Interviewer: The target is N-acetylmuramoyl-L-alanine amidase from a Gammaproteobacteria bacterium.

Target sequence: MRLGEVRFALVHHDACADTGFHYRITASGKTEACASESERVGRAHCIEIALEGDFSGRPPDDPQLKGLRALLLTLKQRYPRIAIGGHRQVRGEKTTCPGRRFPLRELLDWSRSGLLAERDAALEADVERQYRPPN

Starting nanobody, numbered sequentially like the target: QVQLVESGGGLVQAGGTLKLSCAASGSTSSIKYMAWYRQAPGKQRELVASINSQGNTSYADSVKGRFTISKDNAENTLYLRMNSLKPEDTAVYYCKAVVIDGDERYIYWGQGTQVTVSS

Here is the predicted structure of the unmutated complex.
């Protein structure tokens, strides 16, 4: 099954039960490709990214966050309108993934700064509504 | 539907080798992603290794160079060869499969197999 047009990059901790992953960011910050971006391993239209670790009690270390940001910049260059988000932002899904201590707001603020700061709230809300998996 | 059954766990001395198997049965043609996870007592479950339908693999840093994931597509069996085992590898090991069938995503887990590495 093909992924379809890429619209989202969704961040998870690697223990997340409900998806496969295209990329995994190791605890040391190395990015490993787990599947082709044309292949669906999770939600339609979504690049599924796992971070190694448990972020319920502590945030990721700086090297891991740098690795994640590097991957997200690469994806933004390939898919300029890609929306970046965390699993807990998916409407209708009850989860704390990627973890209560994962700095999701800081990541989203970073994604909107500089070259990534061009989305408005209306566009982002519209993209988020379209994120829901098909029936 | 897919059923996953793990086997091959057991007690082994540090430095030893084990090979885990995960036999997949049922509607296996749409499996797109498989992985081994482990959960040690008192810890959260963690991803150990993964493999997709094209053979791309990924490993946790803690097992890289020691563990090898592979899949036999003809027999629909996922393997984890574990070399140079350490006491910290002690855990229940679980097999996970992601099935994509049309618009639907399905996640299947096995029951787990215990690996105990004695010092």
């Amino acid at each position: 099954m093909r992924l379809g047009e890429v619209r989202f990059a969704l961040v998870h901790h690697d223990a997340c039960a409900d998806t496969g992953f295209h990329y995994r960011i190791t605890a040391s910050g190395k990015t490993e490709a787990c599947a082709s971006e044309s292949e669906r391993v999770g939600r339609a239209h979504c690049i599924e990214i796992a971070l190694e670790g448990d972020f319920s009690g502590r945030p990721p270390d700086d090297p891991q966050l740098k690795g994640l940001r590097a991957l997200l910049l690469t994806l933004k260059q390939r898919y300029p309108r890609i929306a970046i988000g965390g699993h807990r932002q998916v409407r209708g899904e009850k989860t704390t993934c990627p973890g209560r201590r994962f700095p999701l707001r800081e990541l989203l603020d970073w994604s909107r700064s500089g070259l990534l700061a061009e989305r408005d709230a209306a566009l982002e809300a519209d993209v988020e509504r379209q994120y829901r998996p098909p029936n | 539907q897919v059923q996953l059954v793990e086997s091959g766990g057991g007690l082994v001395q540090a430095g030893g080798t084990l090979k885990l198997s995960c036999a997949a049965s049922g509607s296996t043609s749409s499996i797109k992603y498989m992985a081994w996870y482990r959960q040690a007592p008192g810890k959260q479950r963690e991803l150990v290794a993964s493999i997709n339908s094209q053979g791309n693999t990924s490993y946790a840093d803690s097992v890289k160079g020691r563990f090898t994931i592979s899949k036999d597509n003809a027999e629909n069996t996922l393997y984890l060869r574990m070399n140079s085992l350490k006491p910290e590898d002690t855990a229940v090991y679980y097999c996970k499969a992601v099935v994509i069938d049309g618009d639907e995503r399905y996640i299947y887990w096995g029951q787990g197999t215990q690996v105990t590495v004695s010092s």

Designer: All structures and binding effects here are computed, with none measured.

Interviewer: What happens with K32R in the binder's CDR1 and I100G in CDR3?

Designer: The pair is expected to reduce affinity sharply, and the model cannot place the variant reliably. In the parent, K32 only grazes the target, while I100 rests against the target's M1 and R40. Glycine removes that hydrophobic side chain and loosens the backbone, a plausible but unisolated cause.

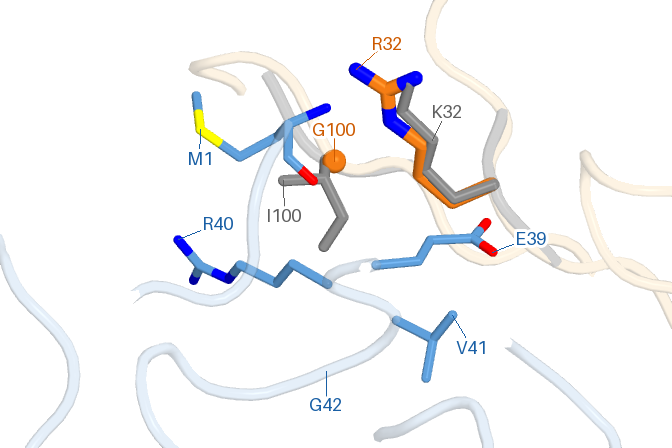
K32R and I100G overlaid on the parent's pose near target M1, E39, R40 and V41, with old side chains gray, new ones orange and target residues blue. These views use one predicted model apiece and draw its polar contacts as dashes; the text follows the consensus of the predictions, so the two can differ.

Interviewer: What about S53D in CDR2 with R105N in CDR3?

Designer: This variant is far less likely to bind, by the model, and has no dependable pose. The parent's S53 hydrogen-bonds to target E39, which aspartate could repel. R105 forms a salt bridge with target D18 and lies against G42 and R43, whereas asparagine is shorter and uncharged. Either mutation could be responsible.

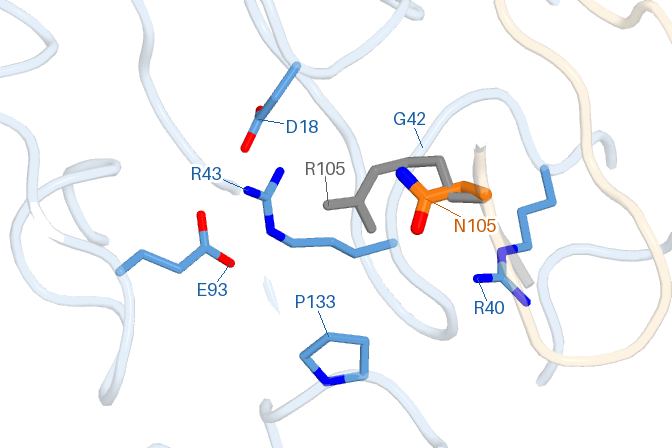
R105N overlaid on the parent's pose near target D18, R40, G42 and R43.

Interviewer: And S50N with S58A, both in CDR2?

Designer: The modelled interface deteriorates. N50 makes fuller contact with target C34, but A58 lacks the hydroxyl that bonded to target E32. The hydrogen bond to target E39 also passes from the binder's S53 to Q54. The lost bond to E32 may outweigh the added packing.

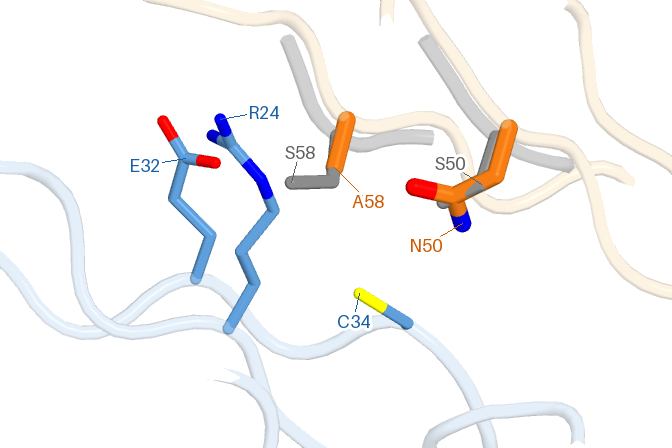
S50N and S58A beside target R24, E32 and C34.

Interviewer: How does N52R fare alone in CDR2?

Designer: It is predicted to be very harmful, leaving the binding pose uncertain. The parent's N52 sits against target A35 and hydrogen-bonds to E39 and the backbone of C34. Arginine might seem a good partner for glutamate, but it is probably too long for this space.

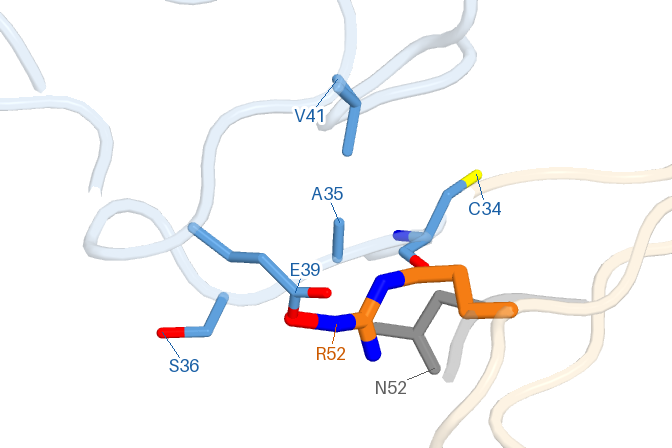
N52R near target C34, A35, S36 and E39.

Interviewer: What does K32R do alongside I107V in CDR3?

Designer: Together they are expected to enhance affinity, and this variant becomes the parent. R32 settles against target M1, which lysine hardly reached. The smaller V107 keeps the contact with target D18 and adds A17, while the binder's Q54 gains a hydrogen bond to E39. Neither mutation can claim the gain alone, but K32R can be accommodated, which points suspicion at I100G in the first variant.

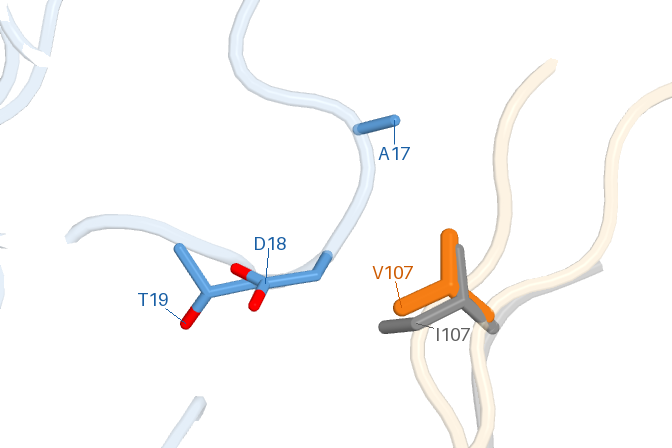
I107V beside target A17, D18 and T19.

Interviewer: Then Y33Q in CDR1 with V107P?

Designer: That scores below the parent. Y33 covers target G20, F21 and V41. Glutamine keeps G20 and bonds to the F21 backbone, but gives up the ring's packing against F21 and V41. P107 retains valine's contacts, and the binder's R32 loses M1 despite new CDR3 contacts. The hydrophobic patch may prefer a ring, though proline could also strain the loop.

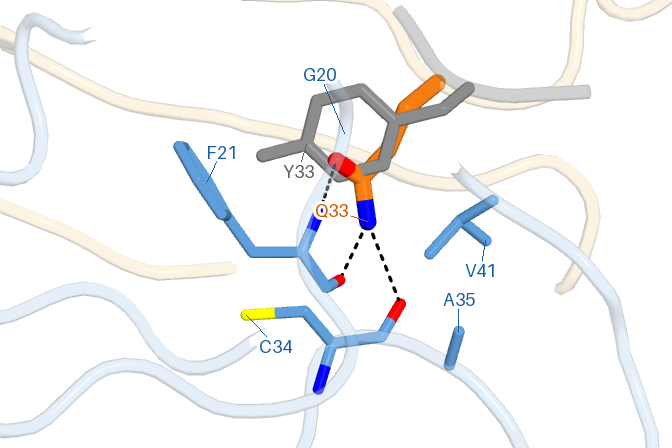
Y33Q beside target G20, F21 and V41.

Interviewer: Suppose CDR3 takes two tyrosines, R105Y and V107Y.

Designer: The variant is much less likely to bind, by the model, which finds no trustworthy placement. Tyrosine cannot reproduce the salt bridge between R105 and target D18, and a ring replacing V107 may crowd target A17 and D18. Lost charge and added bulk are both plausible explanations.

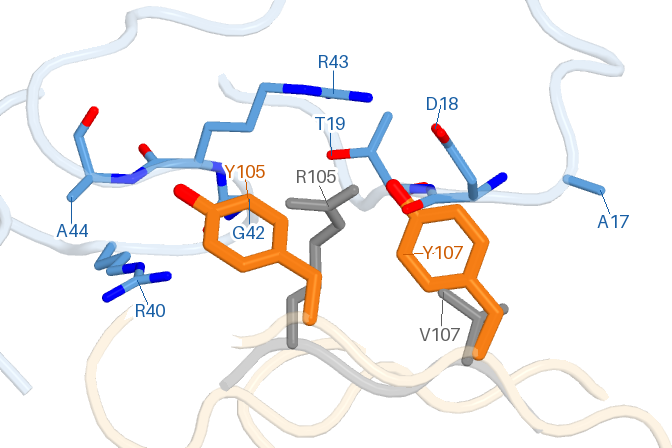
R105Y and V107Y overlaid on the parent's pose near target A17, D18, G42 and R43.

Interviewer: What about R32N with D103Y in CDR3?

Designer: The combination is predicted to be harmful. N32 trades contact with target M1 for a hydrogen bond to the R40 backbone, and the binder's Q54 loses its hold on E39. Y103 still bonds to target R40 through its own backbone, as aspartate did. Removing a negative charge near that arginine might also cost something, so the cause stays open.

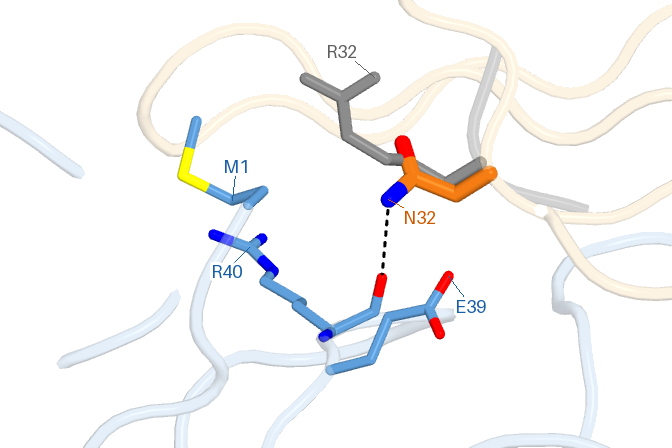
R32N near target M1, E39 and R40.

Interviewer: How do Y33L and S58G come out?

Designer: They score far below the parent, with no reliable structure for the complex. Leucine is hydrophobic but may not span target G20, F21 and V41 as the tyrosine ring does. Glycine removes the side chain with which S58 bonds to target E32 and touches C34. Both positions also changed in earlier unfavorable pairs, though neither is tested alone.

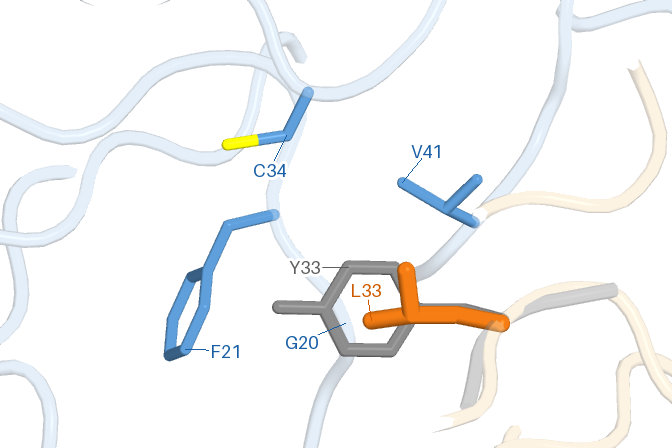
Y33L overlaid on the parent's pose near target G20, F21 and V41.

Interviewer: And R32L with N52W?

Designer: A large drop in affinity is expected, and the pose is again unresolved. The parent's R32 lies against target M1, while N52 touches A35 and bonds to E39. Tryptophan probably overfills position 52, in line with the arginine result. The effect of leucine cannot be separated out.

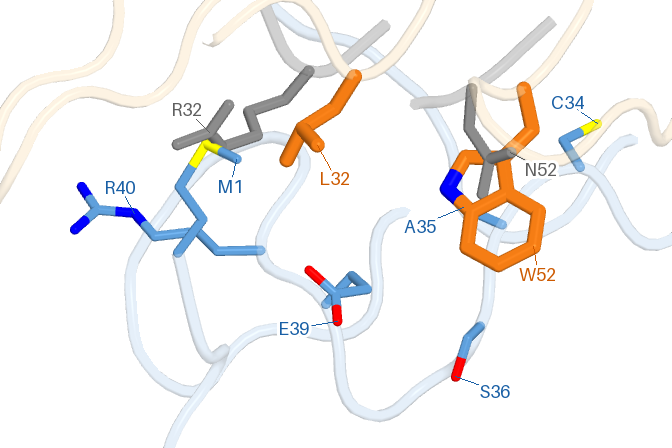
R32L and N52W near target M1, A35, E39 and R40.

Interviewer: What follows from Y59T in CDR2 and I100V?

Designer: The modelled interface deteriorates. Y59 uses its backbone to hydrogen-bond with target R24 and E32, and T59 barely reaches them, so a side-chain swap can apparently shift the main chain. The shorter V100 keeps target M1 and R40 but loses G42. The binder's G102 gains a bond to R40, while D61 loses one to target S28. Either mutation could contribute.

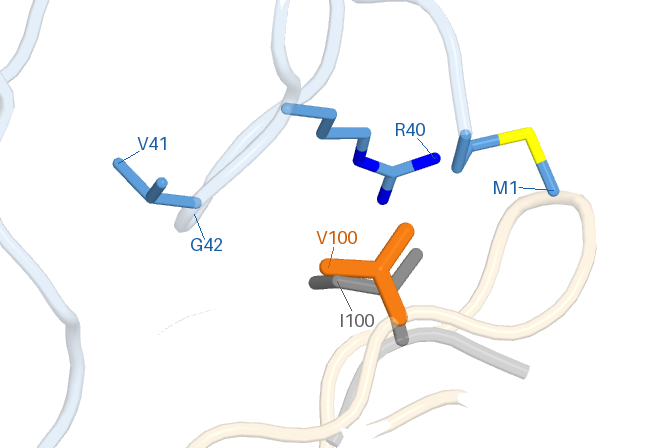
I100V beside target M1, R40, V41 and G42.

Interviewer: What does N56Y do by itself in CDR2?

Designer: It is expected to enhance affinity greatly, and it is carried forward. Asparagine only skims target C34, A35 and S36, whereas tyrosine lies along all three and A33 too. These small residues plausibly offer an accessible surface for a broad ring. The gain comes even though the binder's Q54 loses its hydrogen bond to E39 and I100 loses G42.

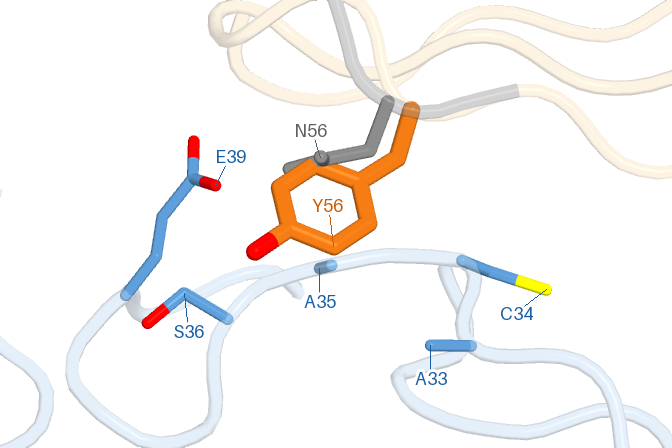
N56Y beside target A33, C34, A35 and S36.

Interviewer: Next door, what about N52S and S53H?

Designer: The modelled interface improves, making this the new parent. S52 preserves asparagine's contact with target A35 and its hydrogen bond to E39, using a smaller side chain. H53 bonds to E39 through its backbone, and the binder's Q54 now does too. The loop may fit around that glutamate better, though the credit belongs to the pair.

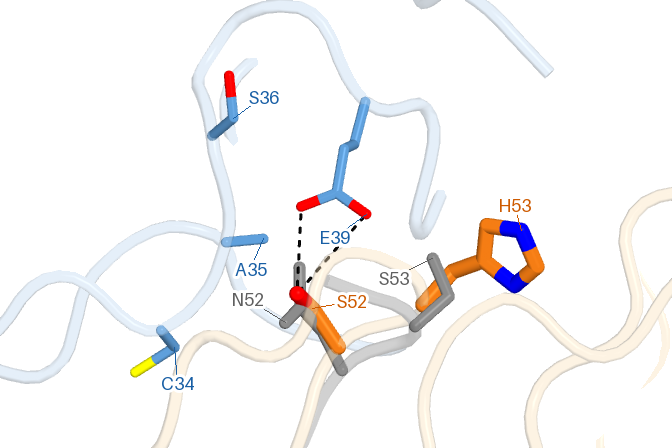
N52S and S53H near target C34, A35, S36 and E39.

Interviewer: What if S52N and Y56N restore both asparagines while H53 stays?

Designer: That is predicted to be very harmful. N56 makes only glancing contact where the ring covered target A33 through S36. N52 bonds to the C34 backbone but loses E39, and the backbone bonds from the binder's H53 and Q54 to E39 disappear too. Losing the tyrosine probably explains much of this, given its effect alone.

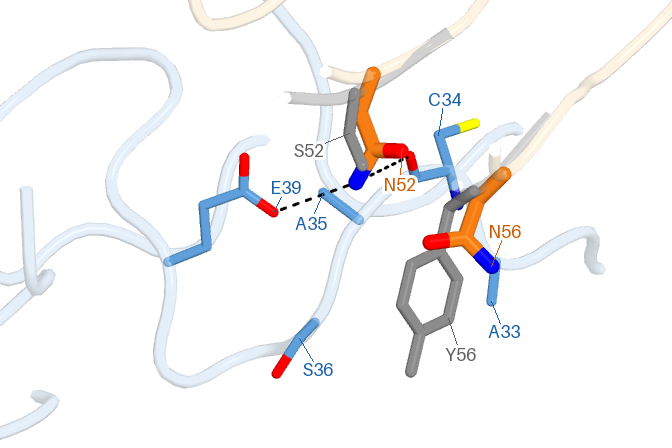
S52N and Y56N near target A33, C34, A35 and E39.

Interviewer: And V98I with R105K in CDR3?

Designer: The pair is predicted to be harmless, scoring about level with the parent, which stays. I98 adds target G20 to valine's contact with T19. K105 keeps the hydrogen bond to the D18 backbone and the contact with G42, but loses the salt bridge and the packing against R43. The binder's R32 also loses M1. Gains and losses may cancel, or that salt bridge may be dispensable.

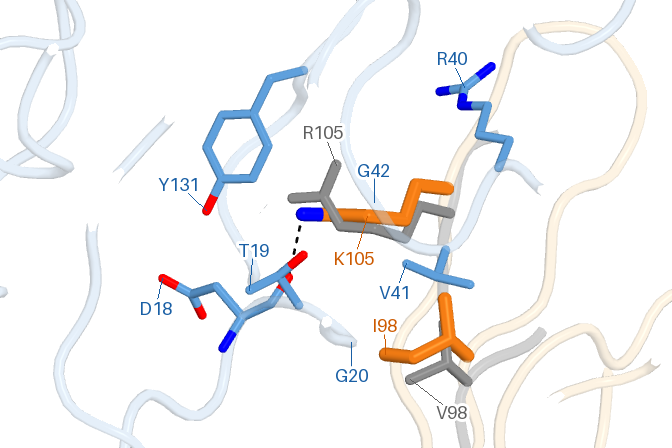
V98I and R105K near target D18, T19, G20 and G42.

Interviewer: Which design comes out best overall?

Designer: The one carrying K32R, N52S, S53H, N56Y and I107V. It scores far above the start, with a confidently modelled interface.

Its sequence is: QVQLVESGGGLVQAGGTLKLSCAASGSTSSIRYMAWYRQAPGKQRELVASISHQGYTSYADSVKGRFTISKDNAENTLYLRMNSLKPEDTAVYYCKAVVIDGDERYVYWGQGTQVTVSS

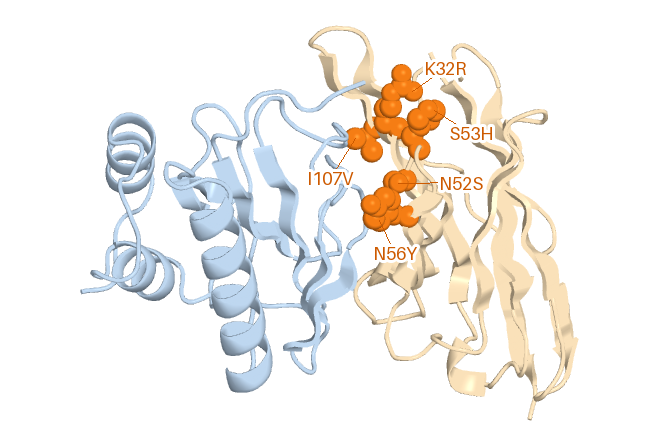
The final complex, with the target pale blue, the binder pale orange and side chains that differ from the start as orange spheres.

Interviewer: So what does this target want from a binder?

Designer: Most clearly, the predictions favor a broad ring at binder position 56, with tyrosine covering target A33 through S36. They also favor a small polar residue at 52, with S52 joining the backbones of H53 and Q54 around target E39.

Paired mutations give weaker support for keeping Y33 over target G20, F21 and V41, the S58 hydroxyl and Y59 near target E32, and I100 against target M1 and R40. The favored design also has R32 beside target M1, and near target D18 it has a compact V107 and a long, positive side chain at 105.

The framework contributes unchanged contacts: Y37 and L47 meet target D14, K64 pairs with target E32, and W109 lies against target A17. These binder positions are never varied, so their importance is untested.

The predictions argue against bulk at 52 and, less certainly, against acid at 53, glycine at 58 or 100, and tyrosines at 105 and 107 together.